Designing a Minibinder for a Bacterial ASCH Domain

Start with a tyrosine on a helix of our target, a bacterial ASCH domain-containing protein. It offers a partner its ring, its hydroxyl and its backbone.

Here is the target: MIILPIKRKWYEMILTGEKKEEYREIKPYYKSRFKKVFYMYPHSFIPYGWDVHEVVFRNGYSKESPSFRALCSLDIKTGREEWGAEPGVEYYVLTIKEIIEGTQEGESNGAGQKAKV

And our starting minibinder: GRALMEEIYALLAEVVINGNDDPAVRDRLVSALVQAIEESGQDAEDWLDGNVGSFLNFLLYYYIAKYGYLDEAAFDRKEERVWDILAEAERRA

The two are predicted to dock like this:
């Protein structure tokens, strides 16, 4: 299972559906994390939508931090500046296909009230 | 600035990869992170978001240099220490 910390701005924008992609630098650390779950082949060789897997997005670094689960696909491509990417730079791009209802430690009945910025 | 960041990277390797369990060393690492956040003038969340990828990638390279190969399960267990350290620095900053 992949757990990715993200800052509050992006966390909230993904939850509301405003932000459809999350980005990670193309570095050996992220390659190591992603290859445990994703095929890491170009999608031209895999049927459309086949390589979709669960990712946990967490606003913070503790196990009590707010989090949600999402079904994502993984690509290598440029991202969108309004969603945090530098123009013209390629990333590991996680495309959010679906937010799944998931309760993690740190996501509680009061999480929306406490996490309101 | 640069000297403080070099100290942070050295302490990360010592605590996370080399397994130094001395509470004083851990506290020195957290304090150095807080100092770096304060010197940056950024919110703690923004500073950490901008640096955590570099810390993790450095730790992976340090592990490989030390052991000569990557045992992913062993590295994953060592990496777990990073999160509590960053969480504490964020709380204190």
């Amino acid at each position: 299972m992949i757990i990715l910390p993200i800052k509050r701005k992006w966390y909230e924008m993904i939850l509301t559906g405003e932000k459809k992609e999350e980005y990670r630098e193309i570095k050996p650390y992220y390659k190591s994390r992603f290859k445990k779950v994703f095929y890491m082949y170009p999608h031209s060789f895999i049927p459309y939508g086949w390589d979709v897997h669960e990712v946990v997005f967490r606003n913070g670094y503790s196990k009590e931090s707010p989090s949600f689960r999402a079904l994502c696909s993984l690509d290598i491509k440029t991202g969108r500046e309004e969603w945090g990417a530098e123009p013209g730079v390629e990333y590991y791009v996680l495309t959010i296909k679906e937010i799944i209802e998931g309760t993690q430690e740190g996501e509680s009945n009061g999480a929306g009230q406490k996490a309101k910025v | 600035g640069r000297a403080l960041m070099e100290e942070i990277y050295a302490l990360l390797a010592e605590v996370v990869i080399n397994g130094n369990d001395d509470p004083a060393v851990r506290d020195r690492l957290v304090s150095a992170l807080v100092q770096a956040i304060e010197e940056s003038g950024q919110d703690a969340e923004d500073w950490l978001d901008g640096n955590v990828g570099s810390f993790l990638n450095f730790l992976l390279y340090y592990y490989i240099a030390k052991y000569g190969y990557l045992d992913e399960a062993a590295f994953d267990r060592k990496e777990e220490r990073v999160w509590d350290i960053l969480a504490e620095a964020e709380r204190r900053a």

Every structure and binding effect we discuss is computed rather than measured.

That tyrosine, Tyr29, meets Leu56, Asn57 and Leu60 on binder helix 3, and Phe75 and Glu79 on helix 4. The target's Tyr61 lies against binder Leu48, Trp83, Leu86 and Ala87, while binder acids face nearby lysines and arginines. Each step mutates the running best, initially this starting binder.

Can you tell me what L70K+D76A does to predicted affinity? Lowers it sharply. Binder Asp76 originally forms salt bridges with target Arg33 and Lys36, and loop residue Leu70 grazes target Ser32. The variant cannot be placed reliably, but added positive charge plausibly suits this basic patch poorly.

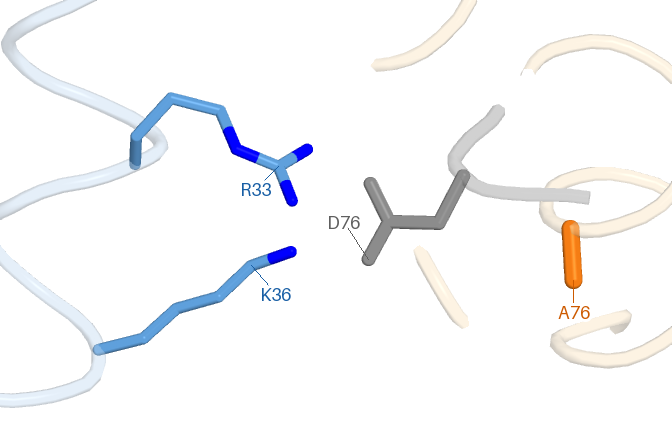
D76A overlaid on the earlier pose, with the old side chain gray, the new orange, and target Arg33 and Lys36 blue. These views use one predicted model apiece and draw its polar contacts as dashes; some don't hold up in repeat predictions, and the text doesn't count them.

Is L48F+E72I+E90L predicted to bind worse than the running best? Yes, it is worse. Binder Phe48 keeps contact with target Tyr61, and Leu90 now rests there too. But Ile72 gives up a salt bridge to target Lys35, which may outweigh that packing.

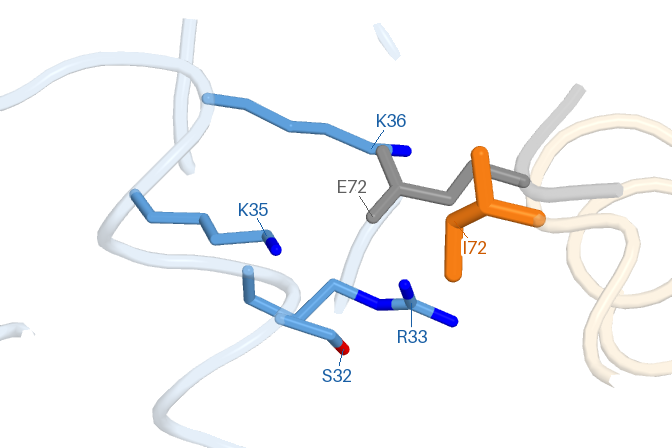
E72I beside target Ser32, Arg33, Lys35 and Lys36.

Would E72L+E79Y make the binder better? Probably not; it looks far worse in the model, with no dependable pose. Both binder acids disappear, including Glu79, which hydrogen-bonds to target Tyr29 and pairs with target Arg33. Neither replacement can form a salt bridge.

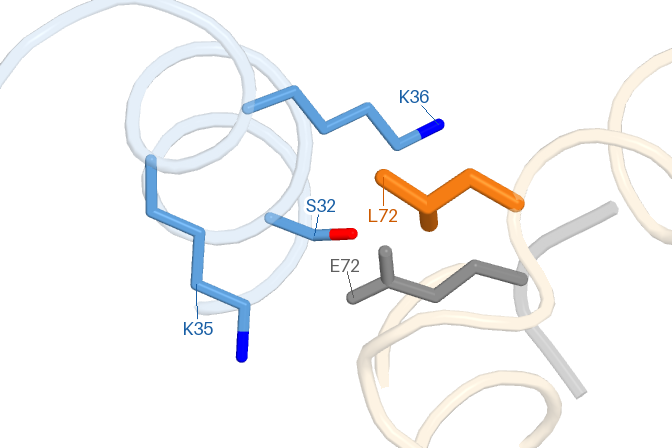
E72L overlaid on the earlier pose, near target Ser32, Lys35 and Lys36.

What is the expected affinity change for L48I+G53D? A decrease. Binder Ile48 still meets target Tyr61. Asp53 hydrogen-bonds to target Tyr30, which glycine only brushes, but also approaches target Glu25. Repulsion between the acids may cancel the benefit.

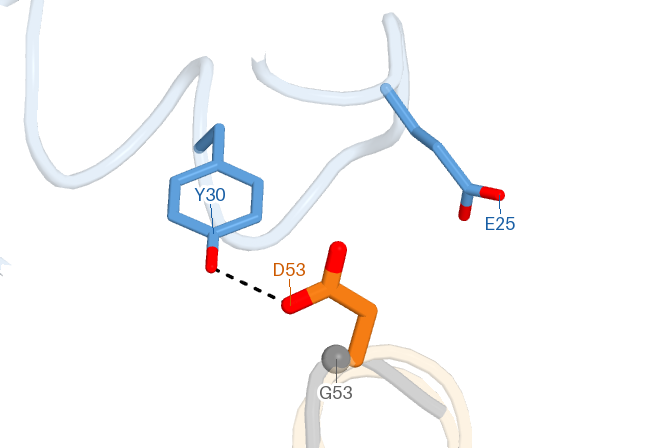
G53D with target Glu25 and Tyr30.

What does L48Y+E79K do to predicted affinity? Lowers it greatly. No trustworthy pose emerges, so consider the old contacts: position 48 grows beside target Tyr61, and binder Glu79, partner to target Arg33, becomes a charge likely to repel it.

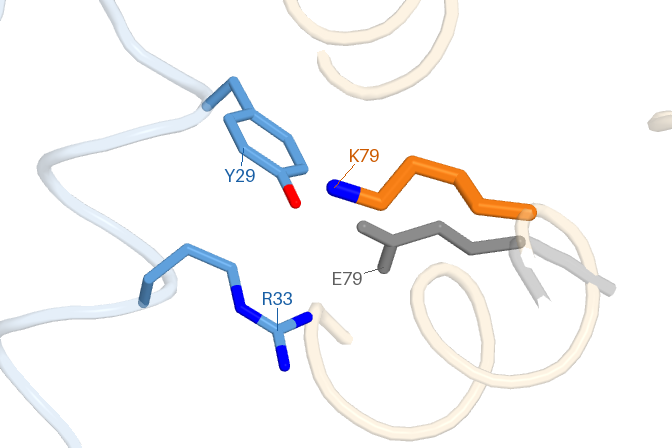
E79K overlaid on the earlier pose, near target Tyr29 and Arg33.

Is L56M+L60R+A87N a worse binder in the model? Yes, far worse, and its placement is uncertain. The original leucines cover target Tyr29, and binder Ala87 sits against target Tyr61 and Ser62. Charged or polar replacements may spoil these largely nonpolar contacts.

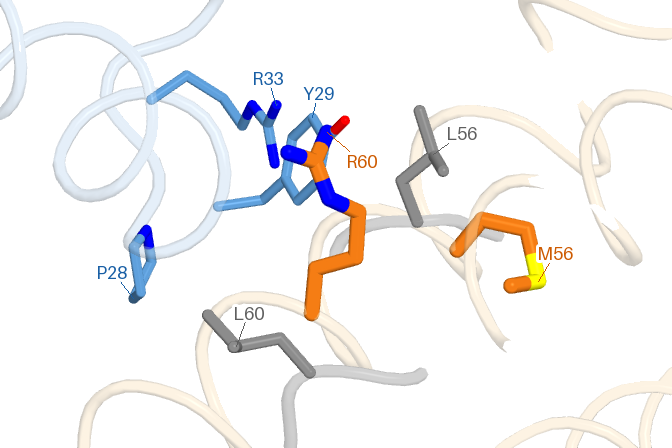
L60R and L56M overlaid on the earlier pose, near target Pro28, Tyr29 and Arg33.

Would L60Y+W83Y make the binder better? Probably, yes; predicted binding improves, and this becomes the running best. Binder Tyr60 keeps leucine's contacts with target Pro28 and Tyr29 and extends to Ser32. Tyr83, like the larger tryptophan, lies against target Pro5 and Tyr61, and binder Val52 now reaches that tyrosine too. Broader packing may explain the gain, but we cannot credit either mutation alone.

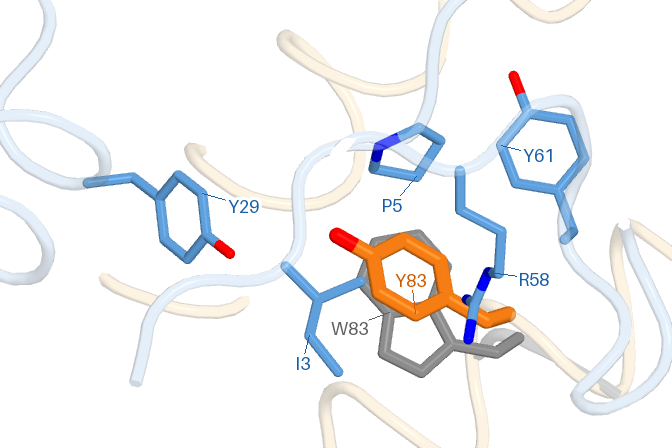
W83Y among target Ile3, Pro5, Tyr29, Arg58 and Tyr61.

What affinity change do we expect from Y60M+Y83I+A87Y? A large decrease. Both newly installed rings go, and a bulky one replaces alanine against target Tyr61 and Ser62. Lost packing and crowding are plausible, though there is no reliable pose to check.

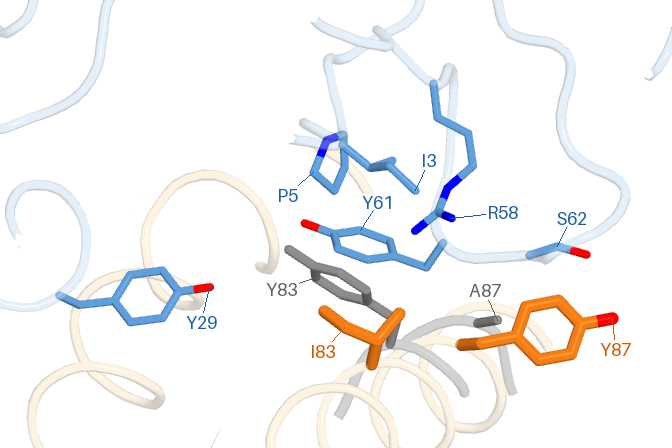
Y83I and A87Y with target residues including Pro5, Tyr61 and Ser62.

Tell me, what does L56A+E72R+L86H do to predicted affinity? Lowers it steeply, leaving no convincing arrangement. In the running best, binder Glu72 pairs with target Lys36, which arginine would probably repel. The leucines against target Tyr29 and Tyr61 are also lost.

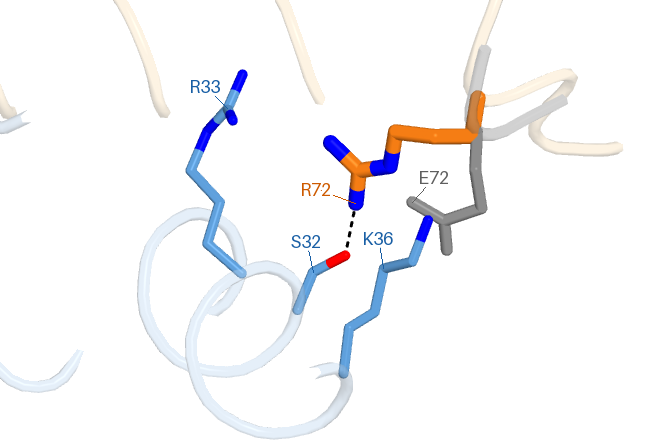
E72R near target Ser32, Arg33 and Lys36.

Is L48W+F75L predicted to bind worse than the running best? Yes, much worse. Binder Trp48 stays against target Tyr61, but position 75 trades target Tyr29 for Arg33. Losing that contact between rings may matter, as may tryptophan's bulk.

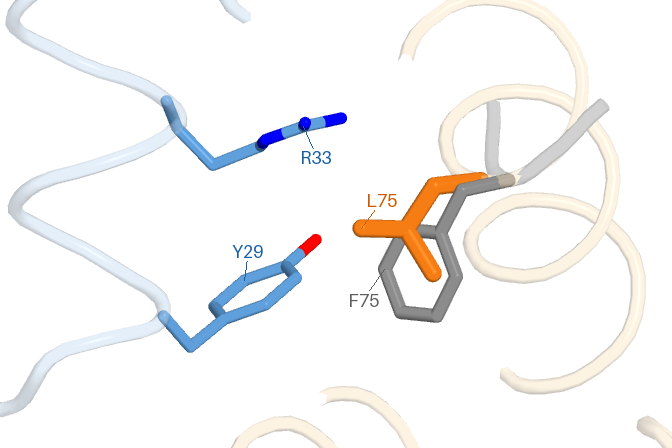
F75L with target Tyr29 and Arg33.

Would E79D+A87E make the binder better? Probably not; the prediction is far worse. Binder position 79 loses target Tyr29 and Arg33, position 87 loses target Tyr61 and Ser62, and binder Val52 also disengages. Aspartate keeps glutamate's charge but is a carbon shorter, so reach may count too.

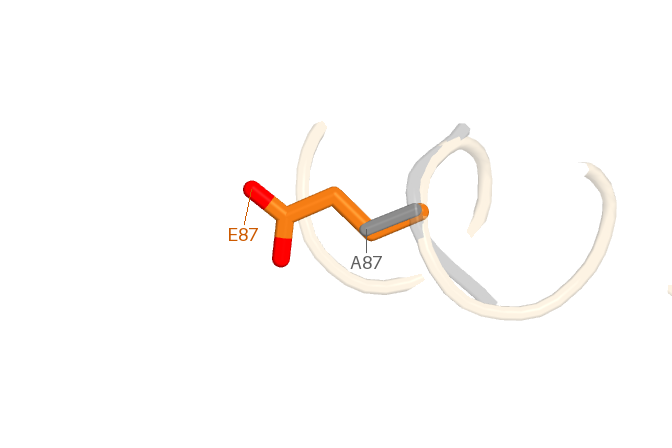
A87E, with the old binder overlaid on the new pose and no target residue close enough to draw.

What is the expected affinity change for L56A+F75W+E79R? A large decrease. All three positions still touch target Tyr29, and binder Arg79 even keeps the hydrogen bond. But the salt bridge to target Arg33 becomes a meeting of positive charges, a likely penalty.

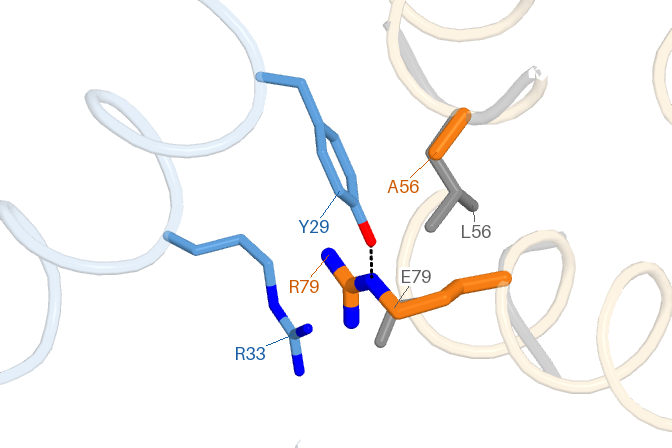
E79R and L56A beside target Tyr29 and Arg33.

What does L86Y+E90A do to computed affinity? Lowers it considerably. Binder Tyr86 meets target Tyr61 as leucine does, while position 90 loses its faint touch there and binder Val52 loses contact. These modest changes do not readily explain so large a fall.

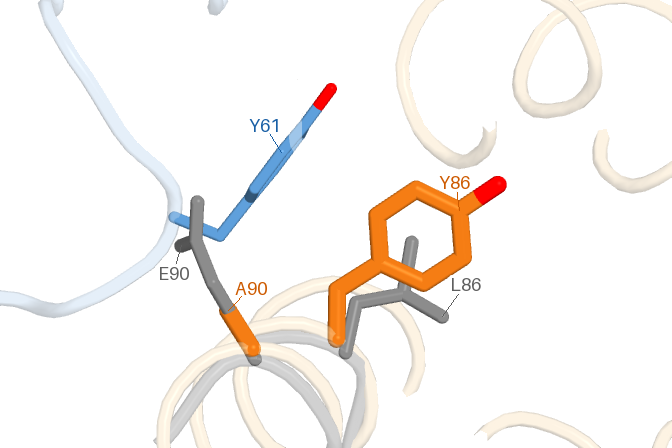
L86Y and E90A with target Tyr61.

Is Q42E+F55M+Y60H predicted to bind worse? No, it is about equivalent, and the running best stands. Binder positions 42 and 55 make no lasting target contact, and His60 preserves tyrosine's contacts with target Pro28, Tyr29 and Ser32. Another ring seems acceptable here, although some contacts elsewhere lapse, including binder Glu72's salt bridge.

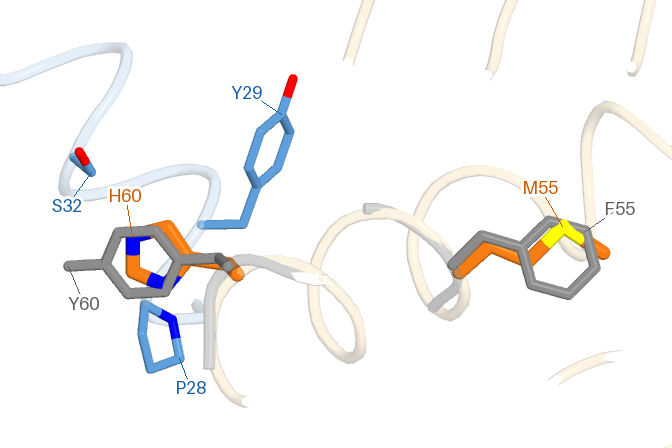
Y60H and F55M with target Pro28, Tyr29 and Ser32.

Would V52M+Y60E make the binder better? Probably not; modelled binding is far worse. Binder Met52 adds contact with target Pro5, and Glu60 hydrogen-bonds to target Ser32 while still touching Tyr29. Yet binder positions 60 and 61 both leave target Pro28, whose nonpolar ring probably suits an acid poorly.

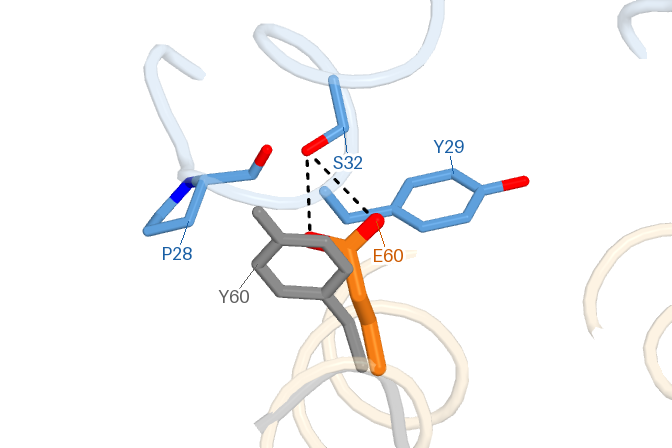
Y60E near target Pro28, Tyr29 and Ser32.

What affinity change is expected for L48S+F75P? None to speak of, so we keep the running best. The pose differs, however: these binder positions abandon target Tyr61 and Tyr29 and merely skim target Arg33 and Val117, respectively. The tie therefore says little about what the original interface tolerates.

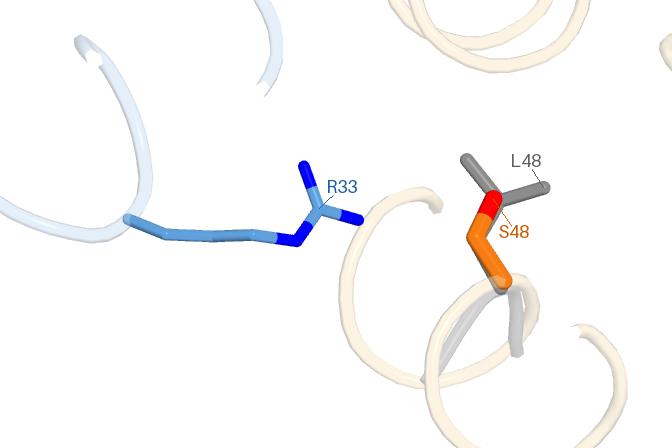
L48S near target Arg33, with the old binder overlaid on the new pose.

Can you tell me what Y61N+E72D+V82F does to predicted affinity? Raises it, giving a new running best. The binder's own Tyr61, now asparagine, retains only a light touch on target Pro28. Asp72 keeps the salt bridge to target Lys36, and position 82 stays clear of the interface. Binder Val52 loses its packing and Ser54 its hydrogen bond to target Lys27, so contacts do not explain this gain.

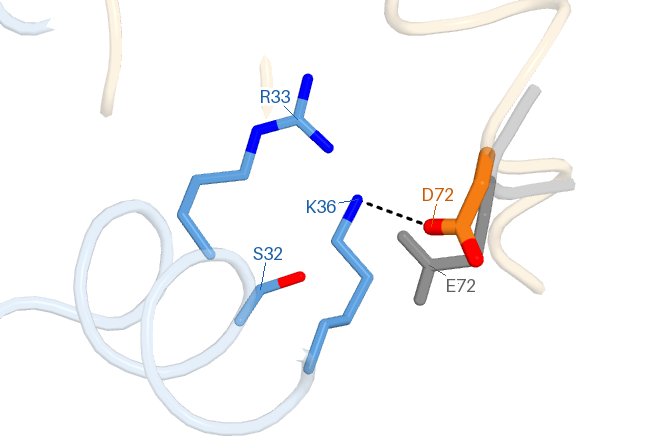
E72D beside target Ser32, Arg33 and Lys36.

Is A73E+F82V predicted to bind worse than the running best? No, it is about the same, and is not carried forward. Neither helix 4 position holds the target before or after, though binder Val52 regains target Tyr61 and binder Asp76 pairs with target Lys36. Phe82 may thus be dispensable, unless Glu73 compensates.

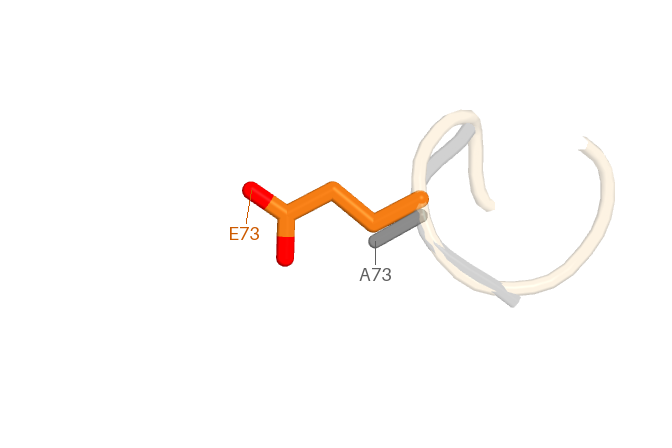
A73E, with no target residue close enough to draw.

The overall best carries L60Y+Y61N+E72D+V82F+W83Y. It is predicted to bind far better than the start, with a confidently modelled interface.

Its sequence is: GRALMEEIYALLAEVVINGNDDPAVRDRLVSALVQAIEESGQDAEDWLDGNVGSFLNFLYNYYIAKYGYLDDAAFDRKEERFYDILAEAERRA

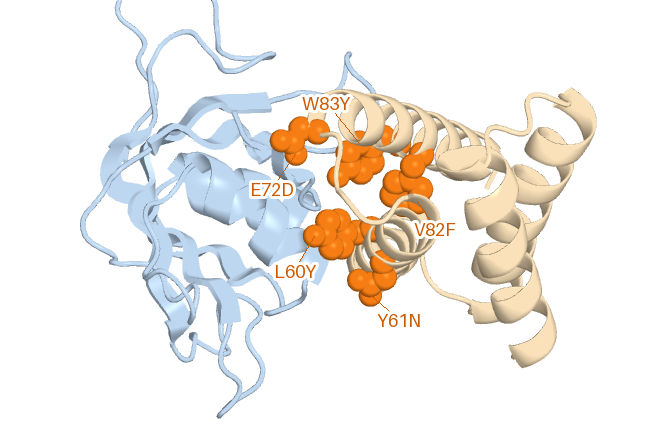
The final complex, with the target pale blue, the binder pale orange and side chains changed from the start as orange spheres.

So what does this target want? The predictions favor acids facing its basic residues: binder Asp76 and Glu79 at target Arg33, and aspartate or glutamate at binder position 72 for target Lys36. Glu79 also hydrogen-bonds to target Tyr29, and every variant replacing it fares far worse, though always alongside other mutations. Binder Glu45, Asp46 and Asp49 surround target Lys7, and binder Asn57 holds the backbone of target Tyr29, but these go untested.

The predictions also favor covering target Tyr29 and Tyr61. For the first, keep binder Leu56, Phe75 and a ring at position 60 that also spans target Pro28 and Ser32. For the second, keep binder Leu48, Tyr83, Leu86 and the small Ala87. Avoid positive charge facing target Arg33 or Lys36, acids beside target Glu25 or Pro28, and extra bulk around target Tyr61, remembering that each warning rests on mutations made in combination.